# Side-chain swaps in a minibinder against UPF0235 protein UWK_01622

The target is UPF0235 protein UWK_01622 from Thermodesulfobacteriota.

Target sequence: MPYLSNTGDGCLLLRVYVQPRASRNSFAGLHDNAMRLTITAPPVDGKANAAVIQFLASFLNVKKKDLEIKHGLQSRNKSVLIKGLSAEYIRSKVEAVSA

Starting binder sequence: SKLSEKEITDLFNRLYPDKLRRYRELRRLREAAEKGEIKLSEKEIKAIDAELIFLNEFMWDFADKRYPDD

Predicted starting complex, target first:
């Protein structure tokens, strides 16, 4: 799975690509080996990063404290650290909405 | 980039205050329409959404361009 890698300490690193959108946050498929998310929030005032975390917490059914943006705080290309989930679970969630 | 999210926001607001104000106004209008608090035609919704996408892209491009030249 090109969008997901192991960190070696029981966490996963998820690649995210943010695509601007006017109306709603959603999972929009895969883009350049990243999980493409449509995000309505701008990259100002920390709103885009907060929206990414909130969406992923809901999408993956985890608490926000189990997610952290490790890279790309100011970029459309972000890496999100995920605690407490298996790669198989995340793959199944992505495949269920990508099919 | 070497700038923090706050520094990027402050710089953007200094250079393009009209764009940030316009974005916030259109976002509010769009949300009101989604809640049924106001009525917009399909043409108006498409125009607002196109402008919101443009402004959002402009802000993201601005943030990307503050990356160092190295």
């Amino acid at each position: 799975m090109p969008y997901l890698s192991n960190t070696g300490d029981g966490c996963l690193l998820l690649r995210v690509y943010v695509q601007p959108r006017a109306s709603r946050n959603s999972f929009a498929g895969l883009h350049d080996n990243a999980m493409r998310l449509t995000i309505t929030a701008p990259p100002v005032d920390g709103k885009a990063n907060a929206a990414v975390i909130q969406f992923l917490a809901s999408f993956l059914n985890v608490k926000k404290k189990d997610l952290e943006i490790k890279h790309g705080l100011q970029s459309r290309n972000k890496s999100v650290l995920i605690k407490g989930l298996s790669a198989e679970y995340i793959r199944s969630k992505v495949e269920a909405v990508s099919a | 980039s070497k700038l923090s999210e706050k520094e990027i926001t402050d710089l953007f607001n200094r250079l393009y205050p009209d764009k940030l104000r316009r974005y916030r106004e259109l976002r509010r209008l769009r949300e009101a329409a989604e809640k049924g608090e106001i009525k917009l035609s399909e043409k108006e919704i498409k125009a607002i959404d196109a402008e919101l996408i443009f402004l959002n892209e402009f802000m993201w491009d601005f943030a990307d361009k503050r990356y160092p030249d190295d």

All structures and binding changes described here are computational predictions, and none has been observed experimentally.

## 1. I8V, Y23E and E34D

Each variant is compared with the working design, the best so far, which is initially the starting binder. Binder Y23, in helix 2, rests against target P42 and hydrogen-bonds to the backbone of target T40. Binder I8 and E34 only graze target Q74 and S23, respectively. How do you predict I8V, Y23E and E34D together affect complex formation?

Result: Complex formation is predicted to be about as favoured as before, and the swaps are not kept. V8 and D34 have no lasting target contact, while E23 still meets target P42 but loses the hydrogen bond. Binder R27 picks up a bond to the target T40 backbone, which may compensate.

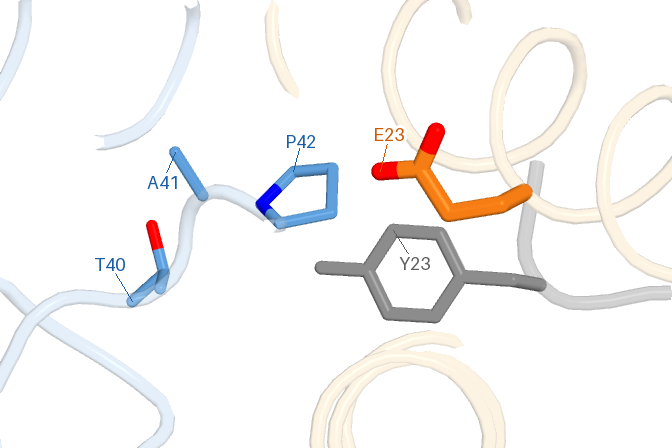
Y23E beside target T40, A41 and P42, with the old side chain in gray, the new one in orange and target residues in blue. The close-ups each come from a single predicted structure, whose polar contacts are dashed; some don't hold up in repeat predictions, and the text doesn't count them.

## 2. I8K

Binder I8, in helix 1, only brushes target Q74. Would you expect I8K to destabilise the complex?

Result: No, predicted stability stays about the same, and I8 remains. K8 makes no persistent target contact. Binder E5 and T9 lose hydrogen bonds, while binder L20 gains contact with target V44. Position 8 seems peripheral enough to accept a charge.

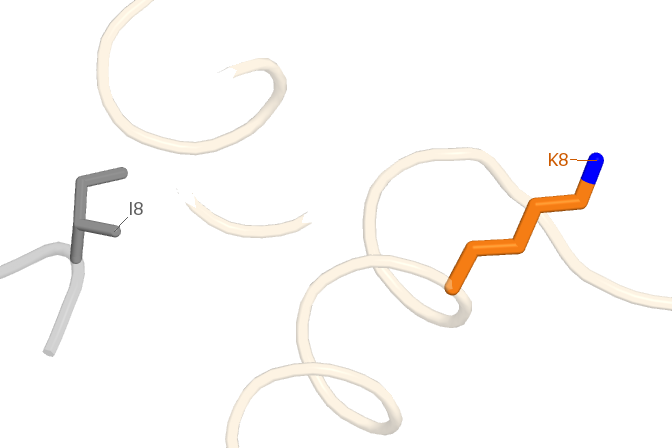
I8K, with the old binder laid onto the new pose and no target residue near enough to be drawn.

## 3. N56S

Binder N56, in helix 3, sits against target P20. What is the expected affinity change for N56S?

Result: A predicted increase, so this variant becomes the working design. S56 only skims target P20 and P42. Binder R27 gains a hydrogen bond to the target T40 backbone and binder I53 meets target R21, while binder M59 leaves target V44. A shorter side chain may let the helix settle more comfortably, but the same shifts appear in variant 1 without benefit, so they do not explain the gain alone.

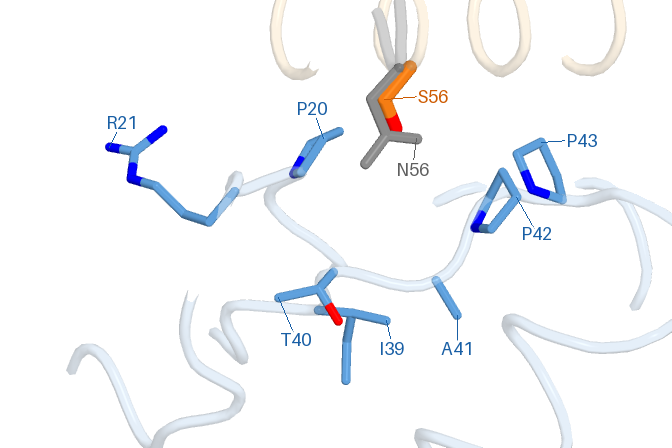
N56S with target P20, R21 and I39 through P43.

## 4. S56T

Binder S56 lies in light contact with target P20 and P42. What is the verdict on S56T?

Result: Neutral, with predicted binding essentially unchanged, so serine stays. T56 makes fuller contact with target P20. The site apparently has room for the extra methyl group but does not reward it.

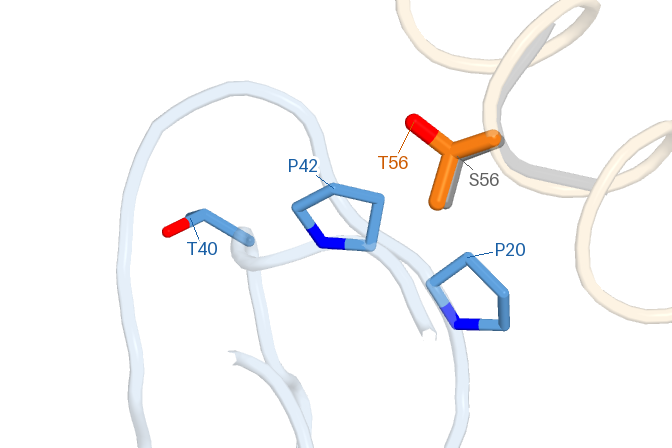
S56T with target P20, T40 and P42.

## 5. A63V

Binder A63, in helix 3, just reaches target Q74. Is A63V likely to harm binding?

Result: No, it is predicted to be neutral, and it is not carried forward. V63 nestles against target P43 and Q74, and binder T9, F12 and L52 also gain contacts, while binder E5 loses its hydrogen bond to target N49. Added contact does not necessarily raise predicted affinity.

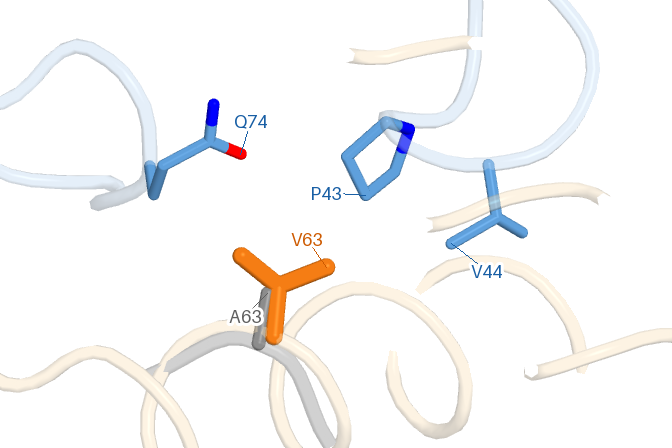
A63V with target P43, V44 and Q74.

## 6. W60I

Binder W60, in helix 3, lies against target V18, P20, P43, A48, S75 and R76. Can W60I be regarded as beneficial for engaging the target?

Result: No, it is predicted to be highly detrimental, and W60 stays. The variant cannot be placed reliably on the target. A compact, branched isoleucine probably cannot cover the largely nonpolar surface that the broad indole ring spans.

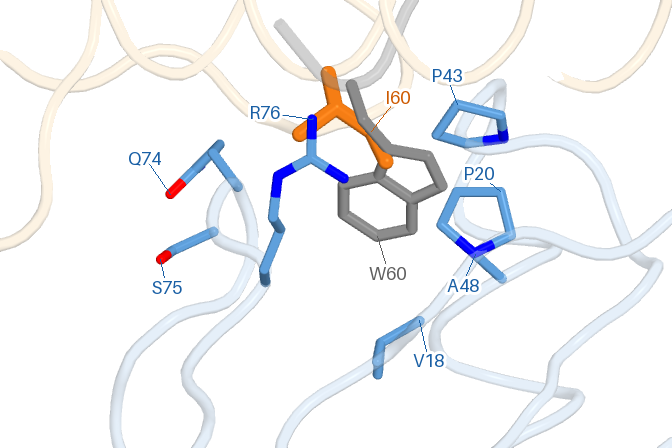
W60I with target V18, P20, P43, A48, Q74, S75 and R76.

## 7. S56Y

Binder S56 has only glancing contact with target P20 and P42. Predict the effect of S56Y on complex formation.

Result: Complex formation is predicted to be strongly disfavoured, and the swap is dropped. No dependable binding arrangement emerges. Since serine and threonine suit this site and asparagine does less well, the likely problem is too little room for an aromatic ring.

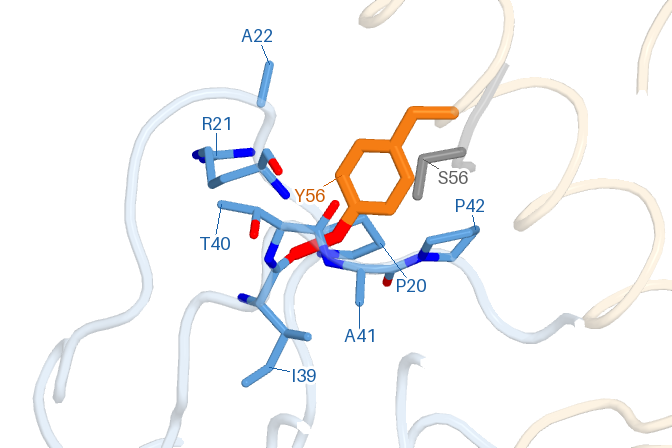
S56Y with target P20 through A22 and I39 through P42.

## 8. D70Y

Binder D70, the C-terminal residue, has no lasting contact with the target. Would you expect D70Y to destabilise the complex?

Result: Yes, the complex is predicted to be destabilised, so D70 remains. Y70 does not engage the target either. Elsewhere, binder R27 loses its hydrogen bonds to the backbone of target A22 and T40, and binder D49 leaves target A22. The contacts do not reveal how a terminal swap would cause this.

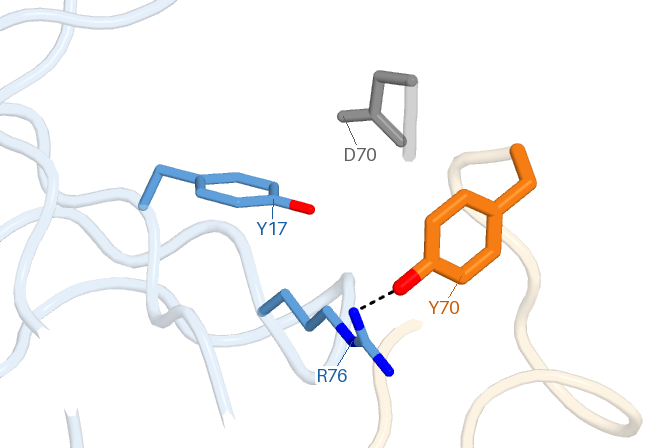
D70Y near target Y17 and R76, with the old binder laid onto the new pose.

## 9. R27A

Binder R27, in helix 2, hydrogen-bonds to the backbone of target A22 and T40. What affinity change do you expect for R27A?

Result: A predicted decrease, and the working design keeps R27. The variant's position on the target is uncertain. Arginine's long side chain can donate hydrogen bonds to backbone carbonyls in separate loops, so alanine probably removes a useful tether.

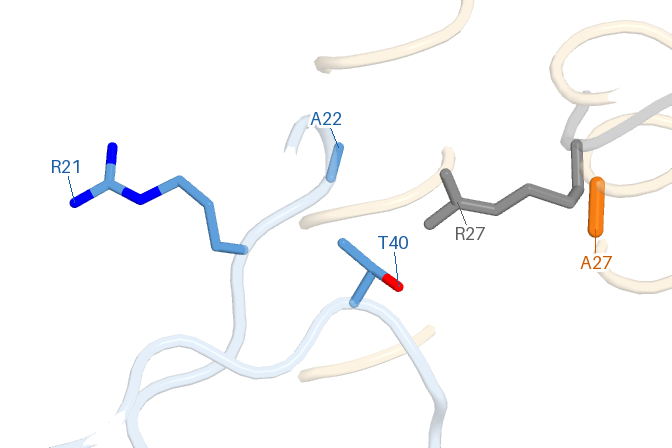
R27A with target R21, A22 and T40.

## 10. E57D

In the working design, binder E57 in helix 3 leans on target P20. What is the verdict on E57D?

Result: Unfavourable, with weaker predicted binding, so E57 stays. D57 instead contacts target R21 and forms a salt bridge with it. Binder S56 and M59 gain contacts, but the hydrogen bonds from binder R27 disappear, as does binder D49's contact with target A22. The shorter acid may win its salt bridge at the cost of a better overall fit.

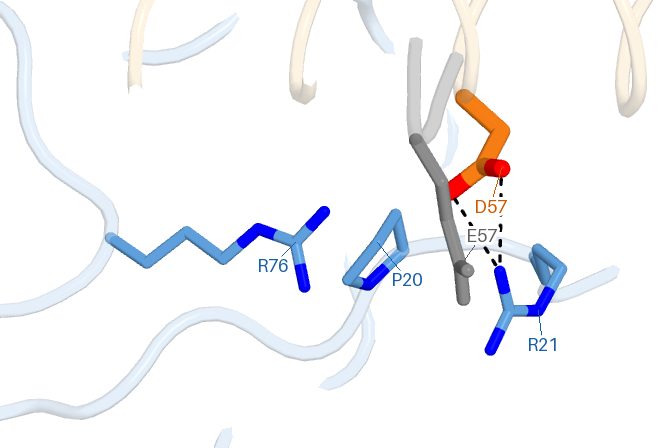
E57D with target P20, R21 and R76.

## 11. T9L, I53A and W60F

Binder T9 touches target V44 and hydrogen-bonds to the backbone of target D45. Binder I53 rests on target R21 and A22, and binder W60 covers the patch around target V18, P43 and A48. Are T9L, I53A and W60F together likely to harm binding?

Result: Yes, they are predicted to be very harmful, and none is kept. The model finds no convincing placement. Leucine lacks threonine's hydroxyl, and the other swaps shrink nonpolar side chains. Any of these could matter, and this variant cannot separate them.

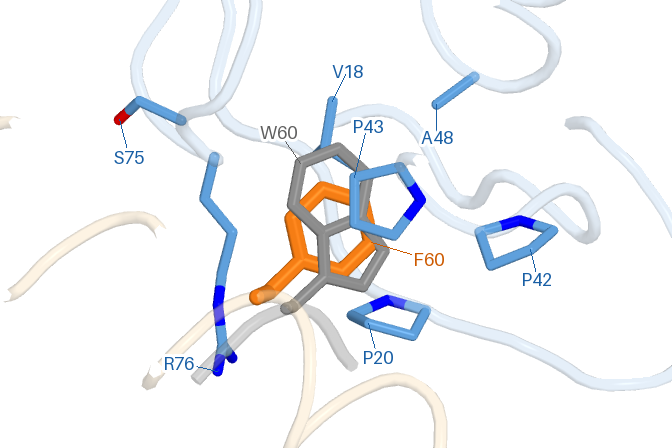
W60F with target V18, P20, P42, P43, A48, S75 and R76.

## 12. S4E, L20S and I53P

Binder S4, near the N-terminus, grazes target Q74, while binder L20 in helix 2 makes no consistent target contact. Binder I53, in helix 3, meets target R21 and A22. Can S4E, L20S and I53P together be regarded as beneficial for engaging the target?

Result: No, the combination is predicted to be severely detrimental and is discarded. The bound arrangement is no longer well defined. Proline lacks the backbone NH that a helix needs and may distort helix 3, although the other swaps could also contribute.

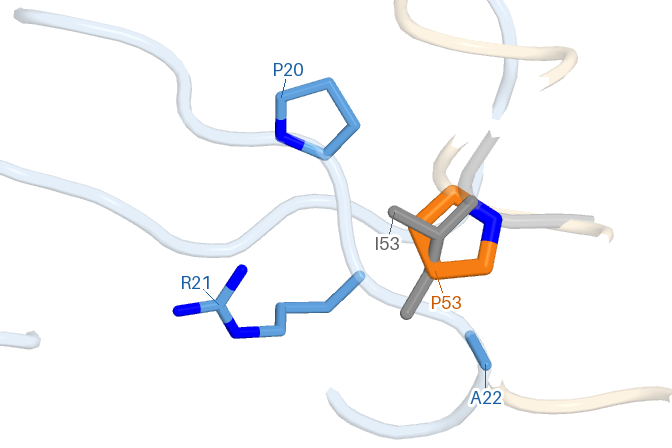
I53P with target P20, R21 and A22.

## 13. D64E

Binder D64, in helix 3, forms a salt bridge with target R76 and hydrogen-bonds to that residue's backbone and to target S75. Predict the effect of D64E on complex formation.

Result: Complex formation is predicted to be strongly favoured, and this variant becomes the working design. E64 keeps both kinds of interaction with target R76 and now rests against target S75 without the hydrogen bond. Binder S56 closes in on target P20, and binder W60 reaches target Q74. The extra methylene probably lets the carboxylate hold the arginine with better geometry.

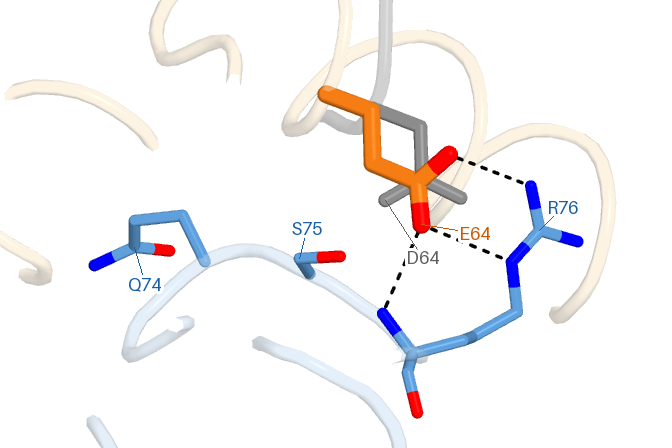
D64E with target Q74, S75 and R76.

## 14. N13K, S56T and P68K

Binder N13 in helix 1 and P68 in the tail have no stable target contacts, while binder S56 now sits against target P20. Would you expect N13K, S56T and P68K together to destabilise the complex?

Result: No, the complex is predicted to be stabilised, and all three swaps enter the working design. K13 forms a salt bridge with target D45, T56 stays against target P20, and K68 has no lasting contact. Binder E5 gains hydrogen bonds to target Q74 and the backbone of target G46. The new charge pair is a plausible contributor, and S56T alone is neutral in variant 4, but no single swap can be credited.

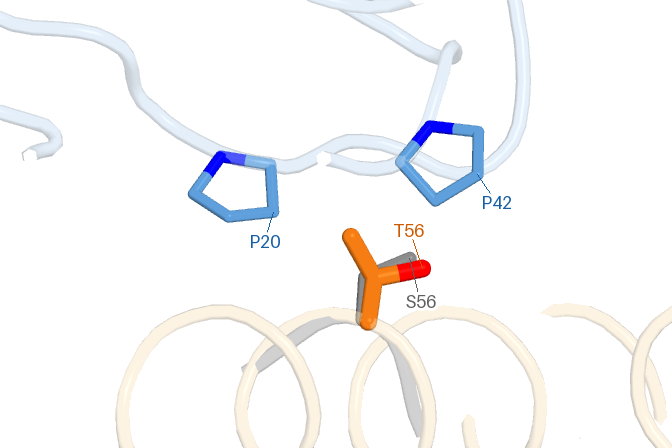
S56T with target P20 and P42.

## 15. E64L

Binder E64 lies against target S75 and holds target R76 through a salt bridge and a backbone hydrogen bond. What is the expected affinity change for E64L?

Result: A large predicted decrease, so E64 remains. No trustworthy model of the complex emerges. Leucine offers similar bulk but neither charge nor a side-chain hydrogen-bond acceptor. Taken with D64E, this suggests that the site needs a carboxylate and prefers the longer reach.

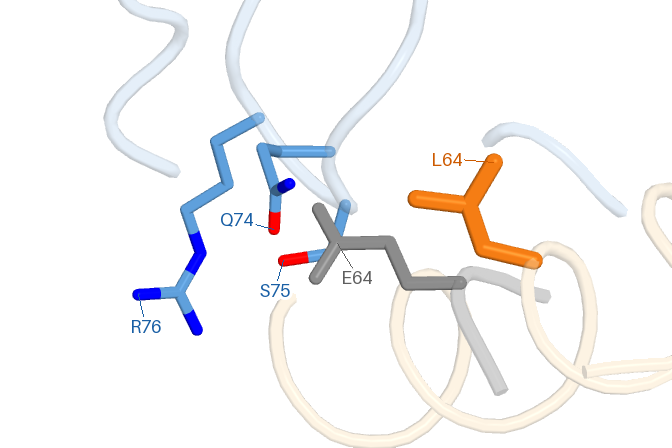
E64L with target Q74, S75 and R76.

## 16. R27F

Binder R27 still hydrogen-bonds to the backbone of target A22 and T40. What is the verdict on R27F?

Result: Unfavourable, with binding predicted to weaken, and the swap is rejected. F27 only brushes those residues, and binder E5 loses its bond to the target G46 backbone. Both alanine and phenylalanine fall short here, which suggests that hydrogen bonding matters more than bulk.

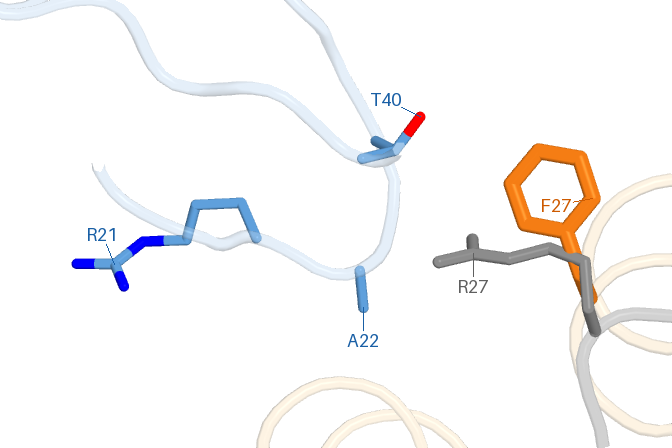
R27F with target R21, A22 and T40.

## 17. I8Q

In the working design, binder I8 sits against target Q74. Is I8Q likely to harm binding?

Result: No, it is predicted to be roughly neutral, and I8 is retained. Q8 lightly touches target P43 and Q74. Binder E5 loses its hydrogen bonds to target G46 and Q74, and binder A63 leaves target Q74, so these contacts appear dispensable.

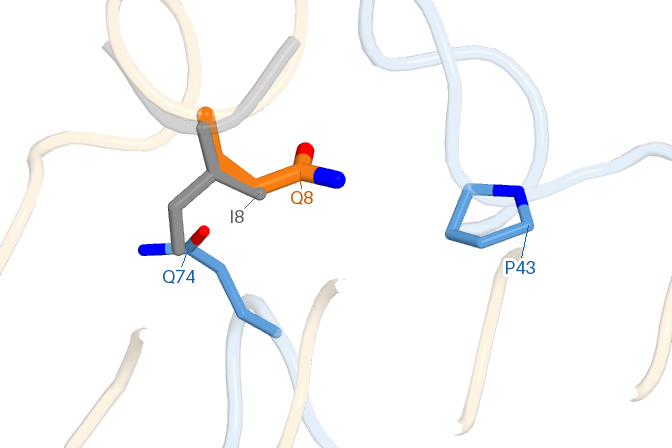
I8Q with target P43 and Q74.

## The final design

The best design overall is variant 14, which differs from the start by N13K, N56T, D64E and P68K. Its interface is modelled with confidence, and its predicted binding is far better than that of the starting binder.

Final binder sequence: SKLSEKEITDLFKRLYPDKLRRYRELRRLREAAEKGEIKLSEKEIKAIDAELIFLTEFMWDFAEKRYKDD

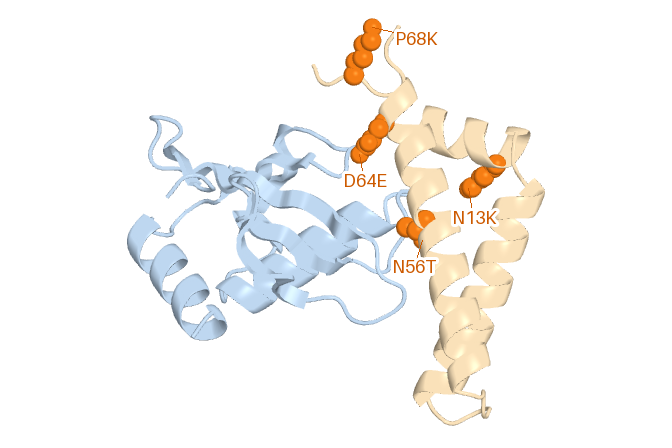
The whole final complex, with the target in pale blue, the binder in pale orange and side chains that differ from the start as orange spheres.

## What this target wants from a binder

The predictions favour an interface centred on binder helix 3. Position 60 suits a broad tryptophan ring over target V18, P43 and A48. Position 64 needs an acid facing target R76, preferably glutamate. Beside target P20, position 56 suits a small serine or threonine, and position 57 does better with glutamate than with aspartate.

In binder helix 2, the predictions favour arginine at position 27, donating hydrogen bonds to the target backbone at A22 and T40. In helix 1, lysine at position 13 pairs with target D45, though its benefit is not tested alone. Binder position 8 tolerates varied side chains, and position 63 accepts alanine or valine.

The predictions argue against isoleucine at binder position 60, a bulky ring at 56 and nonpolar replacements at 27 or 64. Tyrosine at 70 is also disfavoured, for unclear reasons. Proline within helix 3 is best avoided on general chemical grounds, although it appears here only alongside other swaps.